Nanobody design against the thiamine biosynthesis protein ThiS

Target, ThiS from the PVC group (possibly one domain of the protein): MKIQLNGEEREIENDLTIDSLLKQFHLQVKGVAIELNHQVILPHEWQFVSIREGDAIEIVQFVGGGI

Starting nanobody: QVQLQESGGGLVQPGGSLRLSCIASGRTSSILASGWFRQVPGKERTFVSGITYRRGKAYYVNSVKGRFTISRDRAKNTVYLQMNSLKPEDTAVYYCAASTPDSDELYWGQGTQVTVSS

The two are predicted to dock like this:
Amino acid sequence: MKIQLNGEEREIENDLTIDSLLKQFHLQVKGVAIELNHQVILPHEWQFVSIREGDAIEIVQFVGGGI
Amino acid sequence: QVQLQESGGGLVQPGGSLRLSCIASGRTSSILASGWFRQVPGKERTFVSGITYRRGKAYYVNSVKGRFTISRDRAKNTVYLQMNSLKPEDTAVYYCAASTPDSDELYWGQGTQVTVSS
């Protein structure tokens, strides 16, 4: 199925959750914010949110600042 | 802590219906999302349906869309999965799961067997 990932069209398998998408793309989950169709999805929700055809996903990685 | 208890599984013929219930106890006000997973022997537990508590939005895998409905009764701390038009491929152990901010791991119920066979 086709989605928009950070503004780029990507083809992914069916029945992925946000959590499984992050794992398949080997994305760092720490310090990451996710929007699905312009709504923030909390990290503790990622395993319960499935991805649909044509969804728009924005993944923003925060750079942790050490002092 | 949160404790989860499922009920409503059983044996049903193809085309039949079942309603699963998941009652949460303990620190239930901290739950952010919950839902249902299922497992066939020898395979990994897979996502079926979920509901996010802040927005109350329901999610489904494609194979159950239009047949299964997840809902939540906040007063009873219960999540339901209405399963209609059941097929033999829906046969599995169904697990309730919940997520809280206190842990990186999900809370799980004991599982309830659903068997769809003629």
């Amino acid at each position: 199925m086709k989605i928009q990932l950070n503004g780029e069209e990507r083809e992914i398998e069916n029945d992925l959750t946000i959590d499984s998408l992050l794992k398949q793309f080997h994305l760092q989950v720490k310090g990451v914010a996710i929007e699905l169709n312009h709504q923030v999805i909390l990290p503790h929700e990622w395993q319960f949110v499935s991805i649909r055809e044509g969804d728009a996903i924005e993944i923003v990685q925060f750079v942790g600042g050490g002092i | 802590q949160v404790q989860l208890q499922e009920s409503g599984g059983g044996l049903v013929q193809p085309g039949g219906s079942l309603r699963l219930s998941c009652i949460a106890s303990g620190r239930t006000s901290s739950i952010l999302a919950s839902g249902w997973f299922r497992q066939v022997p020898g395979k990994e537990r897979t996502f079926v349906s979920g509901i996010t508590y802040r927005r109350g939005k329901a999610y489904y895998v494609n194979s159950v869309k239009g047949r299964f409905t997840i809902s939540r009764d906040r007063a009873k701390n219960t999540v339901y999965l209405q399963m209609n038009s059941l097929k033999p491929e829906d046969t599995a152990v169904y697990y309730c799961a919940a997520s809280t901010p206190d842990s990186d791991e999900l809370y799980w119920g004991q599982g309830t067997q659903v068997t769809v066979s003629s």

The site centres on the target's helical H44 and E45 and nearby loop residue F48. Binder A33, F37, F47, A97, S99 and L106 gather around F48, CDR2 reaches target V40, E45 and V49, and the framework hydrogen-bonds to target D15 and S50. Numbering is sequential along each chain, not by an antibody scheme.

All structures and binding outcomes here are computed, and none has been measured. Each round mutates the incumbent, the best binder so far.

Round 1. S34M lengthens a CDR1 serine that only grazes target F48. With this mutation, the binder is expected to bind far less tightly, and it is dropped. No reliable pose emerges, perhaps because methionine needs more room than there is beside the ring.

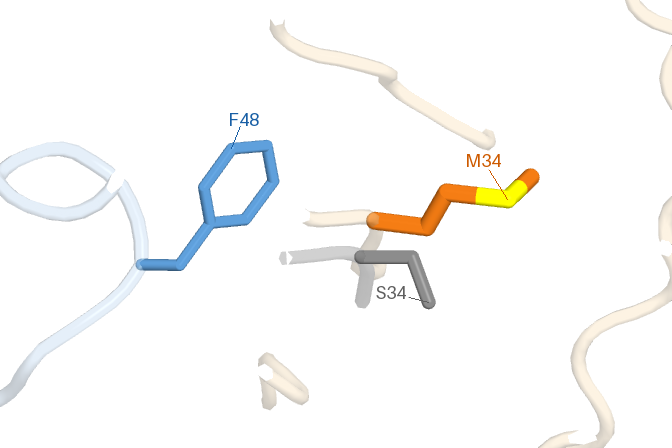
S34M beside target F48, with the old side chain gray, the new one orange and target residues blue. The close-ups each come from a single predicted structure, whose polar contacts are dashed; some don't hold up in repeat predictions, and the text doesn't count them.

Round 2. S34W and P101Y put aromatics at positions that lightly touch target F48 and H44, respectively. The model suggests that the pair leaves affinity far lower than before. The complex cannot be placed with confidence. Crowding at 34 would fit round 1, though losing proline may also loosen CDR3.

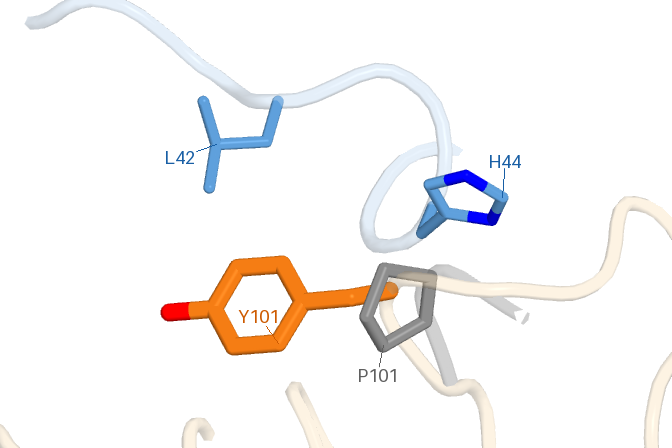
P101Y near target L42 and H44, overlaid on the earlier pose.

Round 3. Y59L replaces the CDR2 tyrosine resting on target V49. If it is made, the binder is predicted to bind much worse. No dependable pose remains. Leucine is also hydrophobic, so the ring's reach or flat shape probably matters.

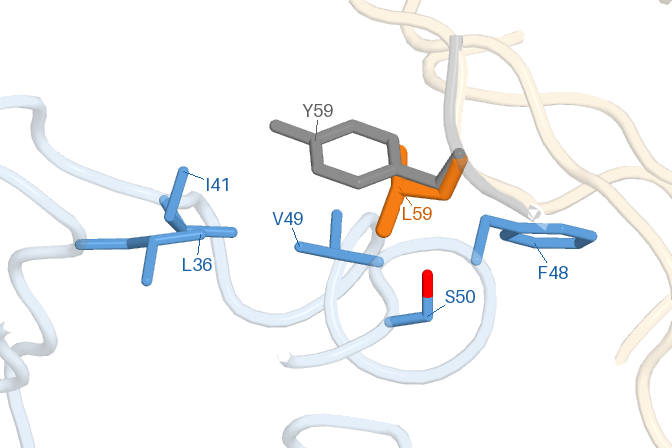
Y59L among target L36, I41, F48, V49 and S50, overlaid on the earlier pose.

Round 4. G35L, T52H and R55I come together. Binder G35 brushes target F48, T52 lies against target E45, and R55 hydrogen-bonds to the target's V40 backbone and forms a salt bridge with E45. The model estimates that the trio sharply diminishes binding. With three changes and no trustworthy pose, the cause cannot be assigned.

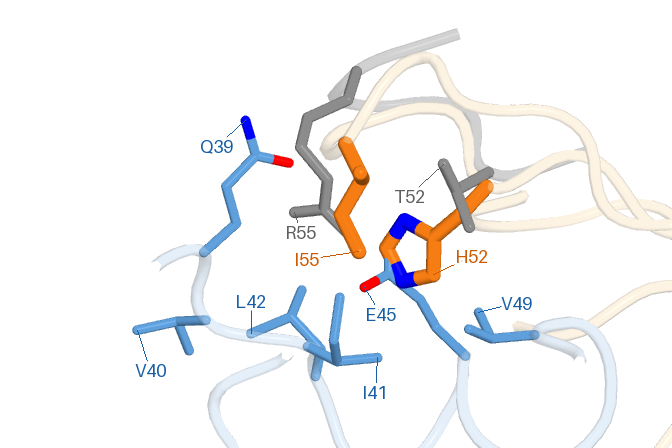
T52H and R55I near target Q39, V40 and E45, overlaid on the earlier pose.

Round 5. K57Q neutralizes a CDR2 lysine close to the positively charged target R52. In the model, this renders the binder more potent, and it becomes the incumbent. Q57 hydrogen-bonds to target Q39, while binder S99 loses its packing against F48. Relief of charge repulsion is a likely reason for the gain, and the new bond may help.

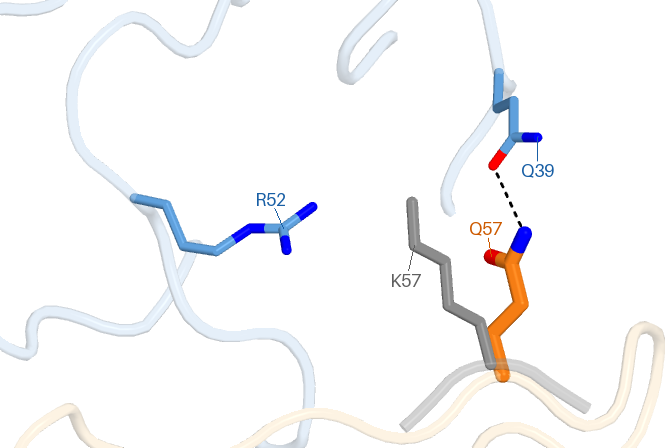
K57Q with target Q39 and R52.

Round 6. S99K replaces a CDR3 serine that sits against target H44 and hydrogen-bonds to its backbone. The variant is predicted to associate far less readily than the incumbent. It has no convincing pose. Lysine gives up the short hydroxyl and may be hard to accommodate among these particular neighbours.

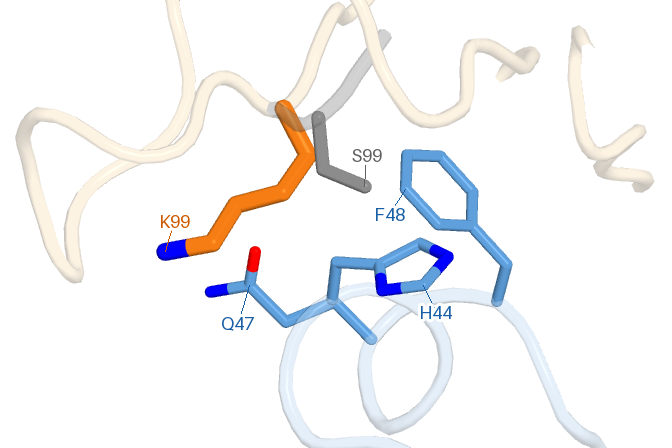
S99K with target H44, Q47 and F48.

Round 7. L32N makes polar a CDR1 leucine that leans on target H44, while D104Y enlarges a CDR3 residue skimming target Q47. With both, the binder is expected to bind much less tightly. The pose is too uncertain to explain the loss, and neither mutation is tested alone.

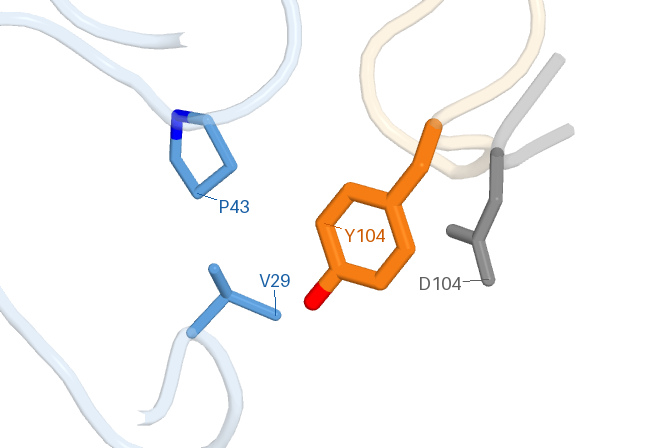
D104Y near target V29 and P43, overlaid on the earlier pose.

Round 8. R55I and Q57A remove side chains that hydrogen-bond to the target's V40 backbone and to its Q39, respectively. The model suggests that they leave affinity higher than before, and both are carried forward. I55 packs against Q39, A57 makes no lasting contact, and binder T100 regains a backbone hydrogen bond to target H44. Compact nonpolar packing may be worth more here than polar bonds that compete with water, though credit belongs to the pair. Position 57 also stays uncharged.

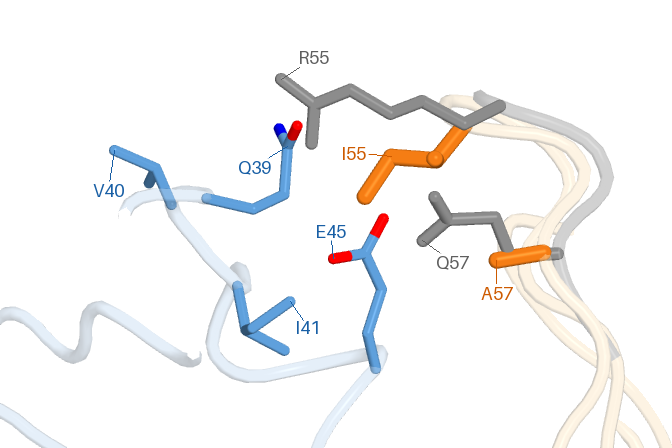
R55I and Q57A with target Q39, V40, I41 and E45.

Round 9. A97I enlarges an alanine packed against target F48, and S103N alters a serine at the fringe of target H44. If both are made, the binder is predicted to bind far worse. No reliable pose is found. A branched side chain could crowd F48, but S103N may contribute.

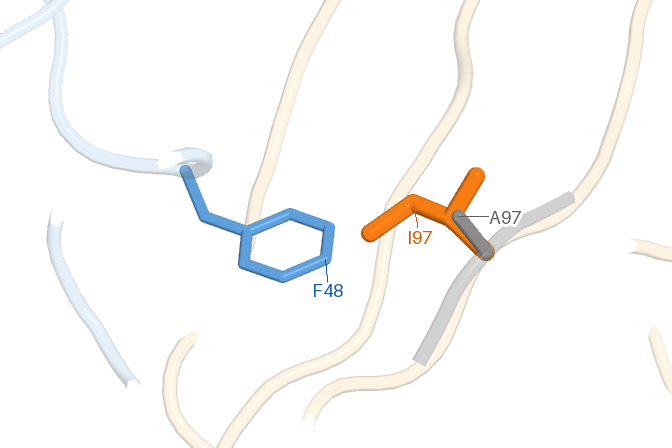
A97I beside target F48, overlaid on the earlier pose.

Round 10. I55T and L106H make two hydrophobic residues more polar: I55 contacts target Q39, and L106 covers target Q47 and F48. The model estimates that they greatly diminish binding. T55 now hardly reaches Q39, H106 packs against and hydrogen-bonds to Q47 but leaves F48, and binder T100 loses its bond to H44. The new hydrogen bond apparently cannot repay these losses.

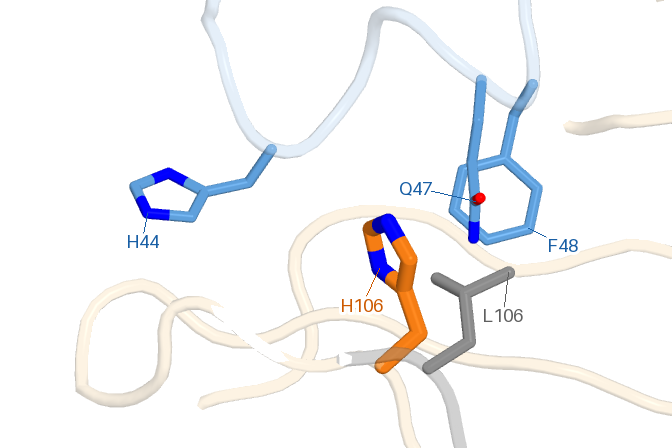
L106H with target H44, Q47 and F48.

Round 11. A58T changes a CDR2 residue with no persistent target contact. In the model, it leaves the binder about equally potent, and the incumbent stays. Threonine makes no stable contact either, which probably explains the indifference.

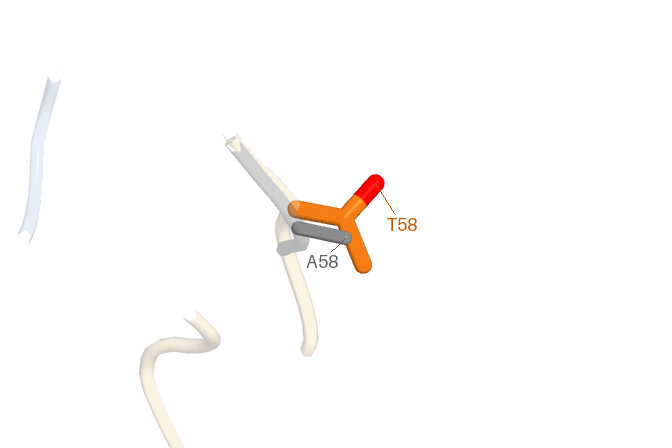
A58T, with no target residue close enough to draw.

Round 12. T52R and Y59V alter the binder residues lying against target E45 and V49, respectively. The variant is predicted to associate much less readily. No credible pose forms, although arginine could in principle pair with E45. Losing the tyrosine may suffice, as in round 3, so arginine's own effect is unknown.

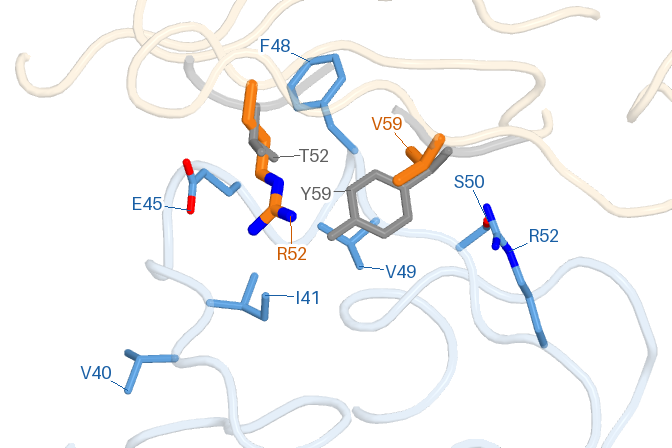
T52R and Y59V near target E45, F48 and V49.

Round 13. S99K returns, now on the incumbent carrying I55 and A57, where S99 still touches target H44 and bonds to its backbone. With it, the binder is expected to bind far less tightly. Again there is no settled pose, so those CDR2 changes do not seem to help accommodate the lysine.

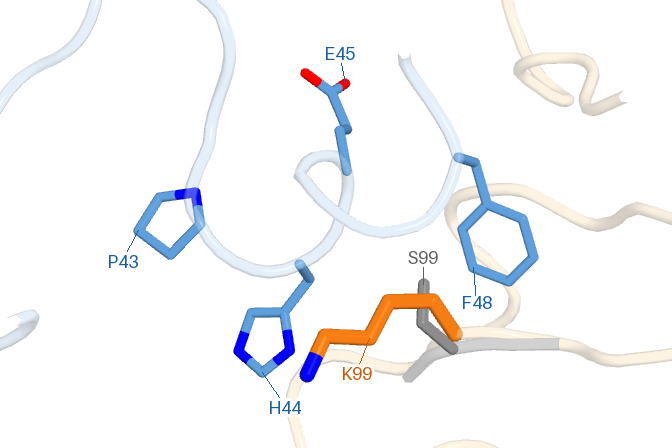
S99K near target P43, H44, E45 and F48, overlaid on the earlier pose.

Round 14. G50R, S99T and S103N change a binder glycine grazing target F48, the serine bonded to target H44, and another serine just touching H44. The model suggests that they leave affinity much lower than before. The pose is unresolved. Arginine may overfill the space beside F48, but no single mutation can be blamed.

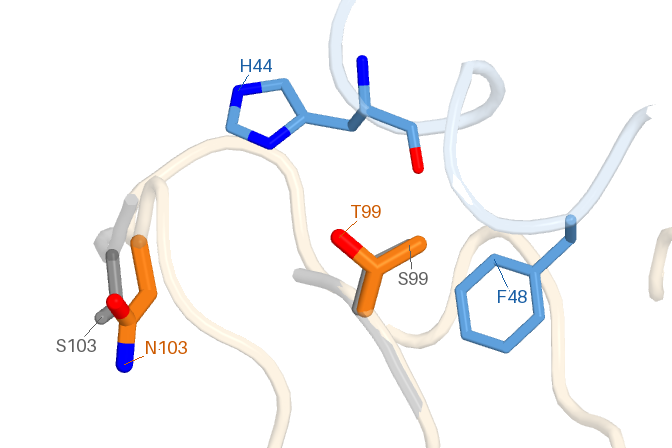
S99T and S103N near target H44 and F48, overlaid on the earlier pose.

Round 15. S34M, R54Y and Y59L are combined. Binder S34 skims target F48 and Y59 rests on target V49, while R54 by now bonds to the target's V40 backbone, packs against L42 and forms a salt bridge with E45. If all three are made, the binder is predicted to bind far worse. No dependable pose results. S34M and Y59L each did this alone, so the round says little about R54Y.

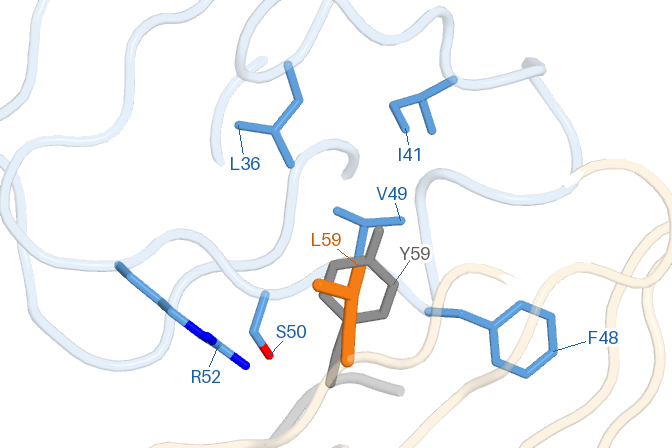
Y59L among target L36, I41, F48, V49, S50 and R52.

Round 16. S34G, R54H and S99G shorten the binder residues that brush target F48, grip target V40, L42 and E45, and bond to target H44, respectively. The model estimates that they strongly diminish binding. G34 still grazes F48. H54 keeps L42, but loses the V40 bond and trades the E45 salt bridge for a hydrogen bond. G99 only skims H44 and F48. Weaker anchoring at 54 and 99 is the likely cost.

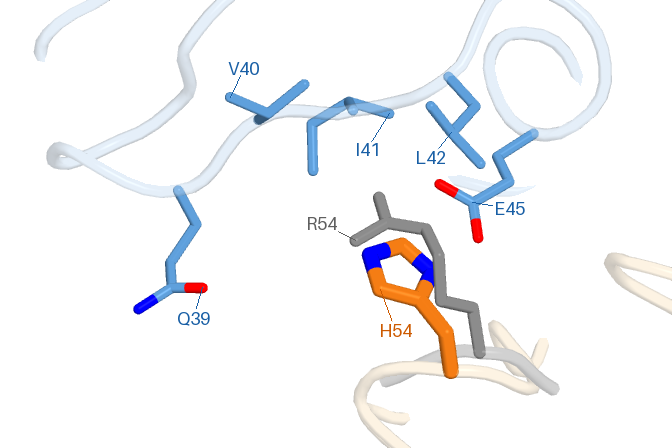
R54H with target Q39, V40, I41, L42 and E45.

Round 17. S34A and T52I remove hydroxyls from residues that graze target F48 and pack against target E45, respectively. In the model, the binder remains about equally potent, and neither is kept. A34 still grazes F48, I52 touches both E45 and target V49, and binder F47 adds target Q47. Neither hydroxyl appears essential, yet the extra contacts bring no clear gain.

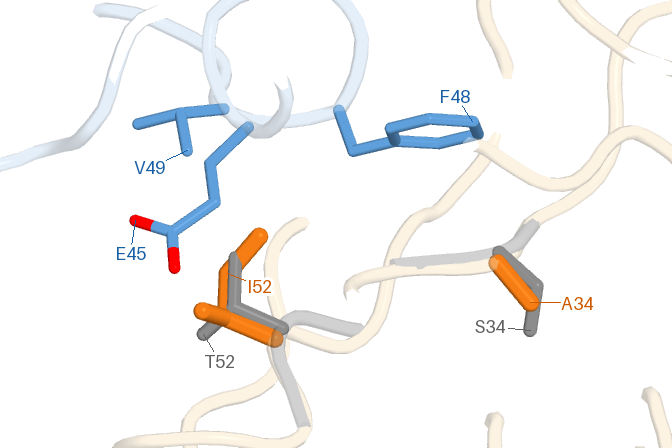
T52I and S34A with target E45, F48 and V49.

Round 18. L32G, T52V and S99K change the leucine against target H44, the threonine against target E45, and the serine bonded to H44's backbone. The variant is predicted to associate more readily and becomes the incumbent. G32 hardly touches H44, V52 keeps E45, K99 packs against H44 and F48, and binder P101 settles onto H44. Positions 99 and 100 both lose their hydrogen bonds to H44. Since S99K alone was twice predicted to be harmful, its partners evidently matter. Removing the leucine may make room for lysine's long aliphatic stem, though a role for T52V cannot be excluded.

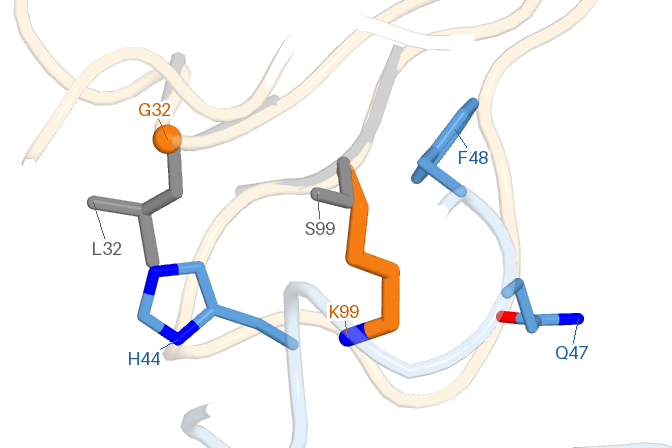
S99K and L32G with target H44, Q47 and F48.

The round 18 design is the best overall, with a confidently modelled interface and far better predicted binding than the start. It carries L32G, T52V, R55I, K57A and S99K.

Final nanobody: QVQLQESGGGLVQPGGSLRLSCIASGRTSSIGASGWFRQVPGKERTFVSGIVYRIGAAYYVNSVKGRFTISRDRAKNTVYLQMNSLKPEDTAVYYCAAKTPDSDELYWGQGTQVTVSS

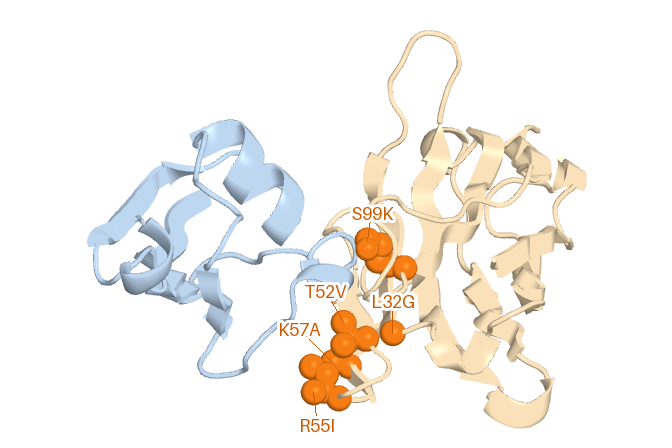
The final complex, with the target pale blue, the binder pale orange and side chains that differ from the start as orange spheres.

The predictions favor a close, largely nonpolar enclosure for target F48, built from binder A33, F37, F47, A97 and L106. Keep 34 small. Enlarging 35, 50 or 97, or making 106 polar, also looks risky, though each was tried only alongside other mutations. Target H44 accepts either S99's hydrogen bond with L32 present, or packing from K99 and P101 in the design with G32 and V52. Avoid introducing that lysine alone.

In CDR2, the predictions favor tyrosine at 59 against target V49, a branched, uncharged residue at 52 against E45, and isoleucine at 55 against Q39. Arginine at 54 looks worth retaining for its reach to V40, L42 and E45, although it was never mutated alone. Avoid positive charge at 57, near target R52. The framework contacts of Y60, V61 and N62 with target S50 and D15 persist but are untested, as is removing binder K65, which also lies near target R52 in the final model.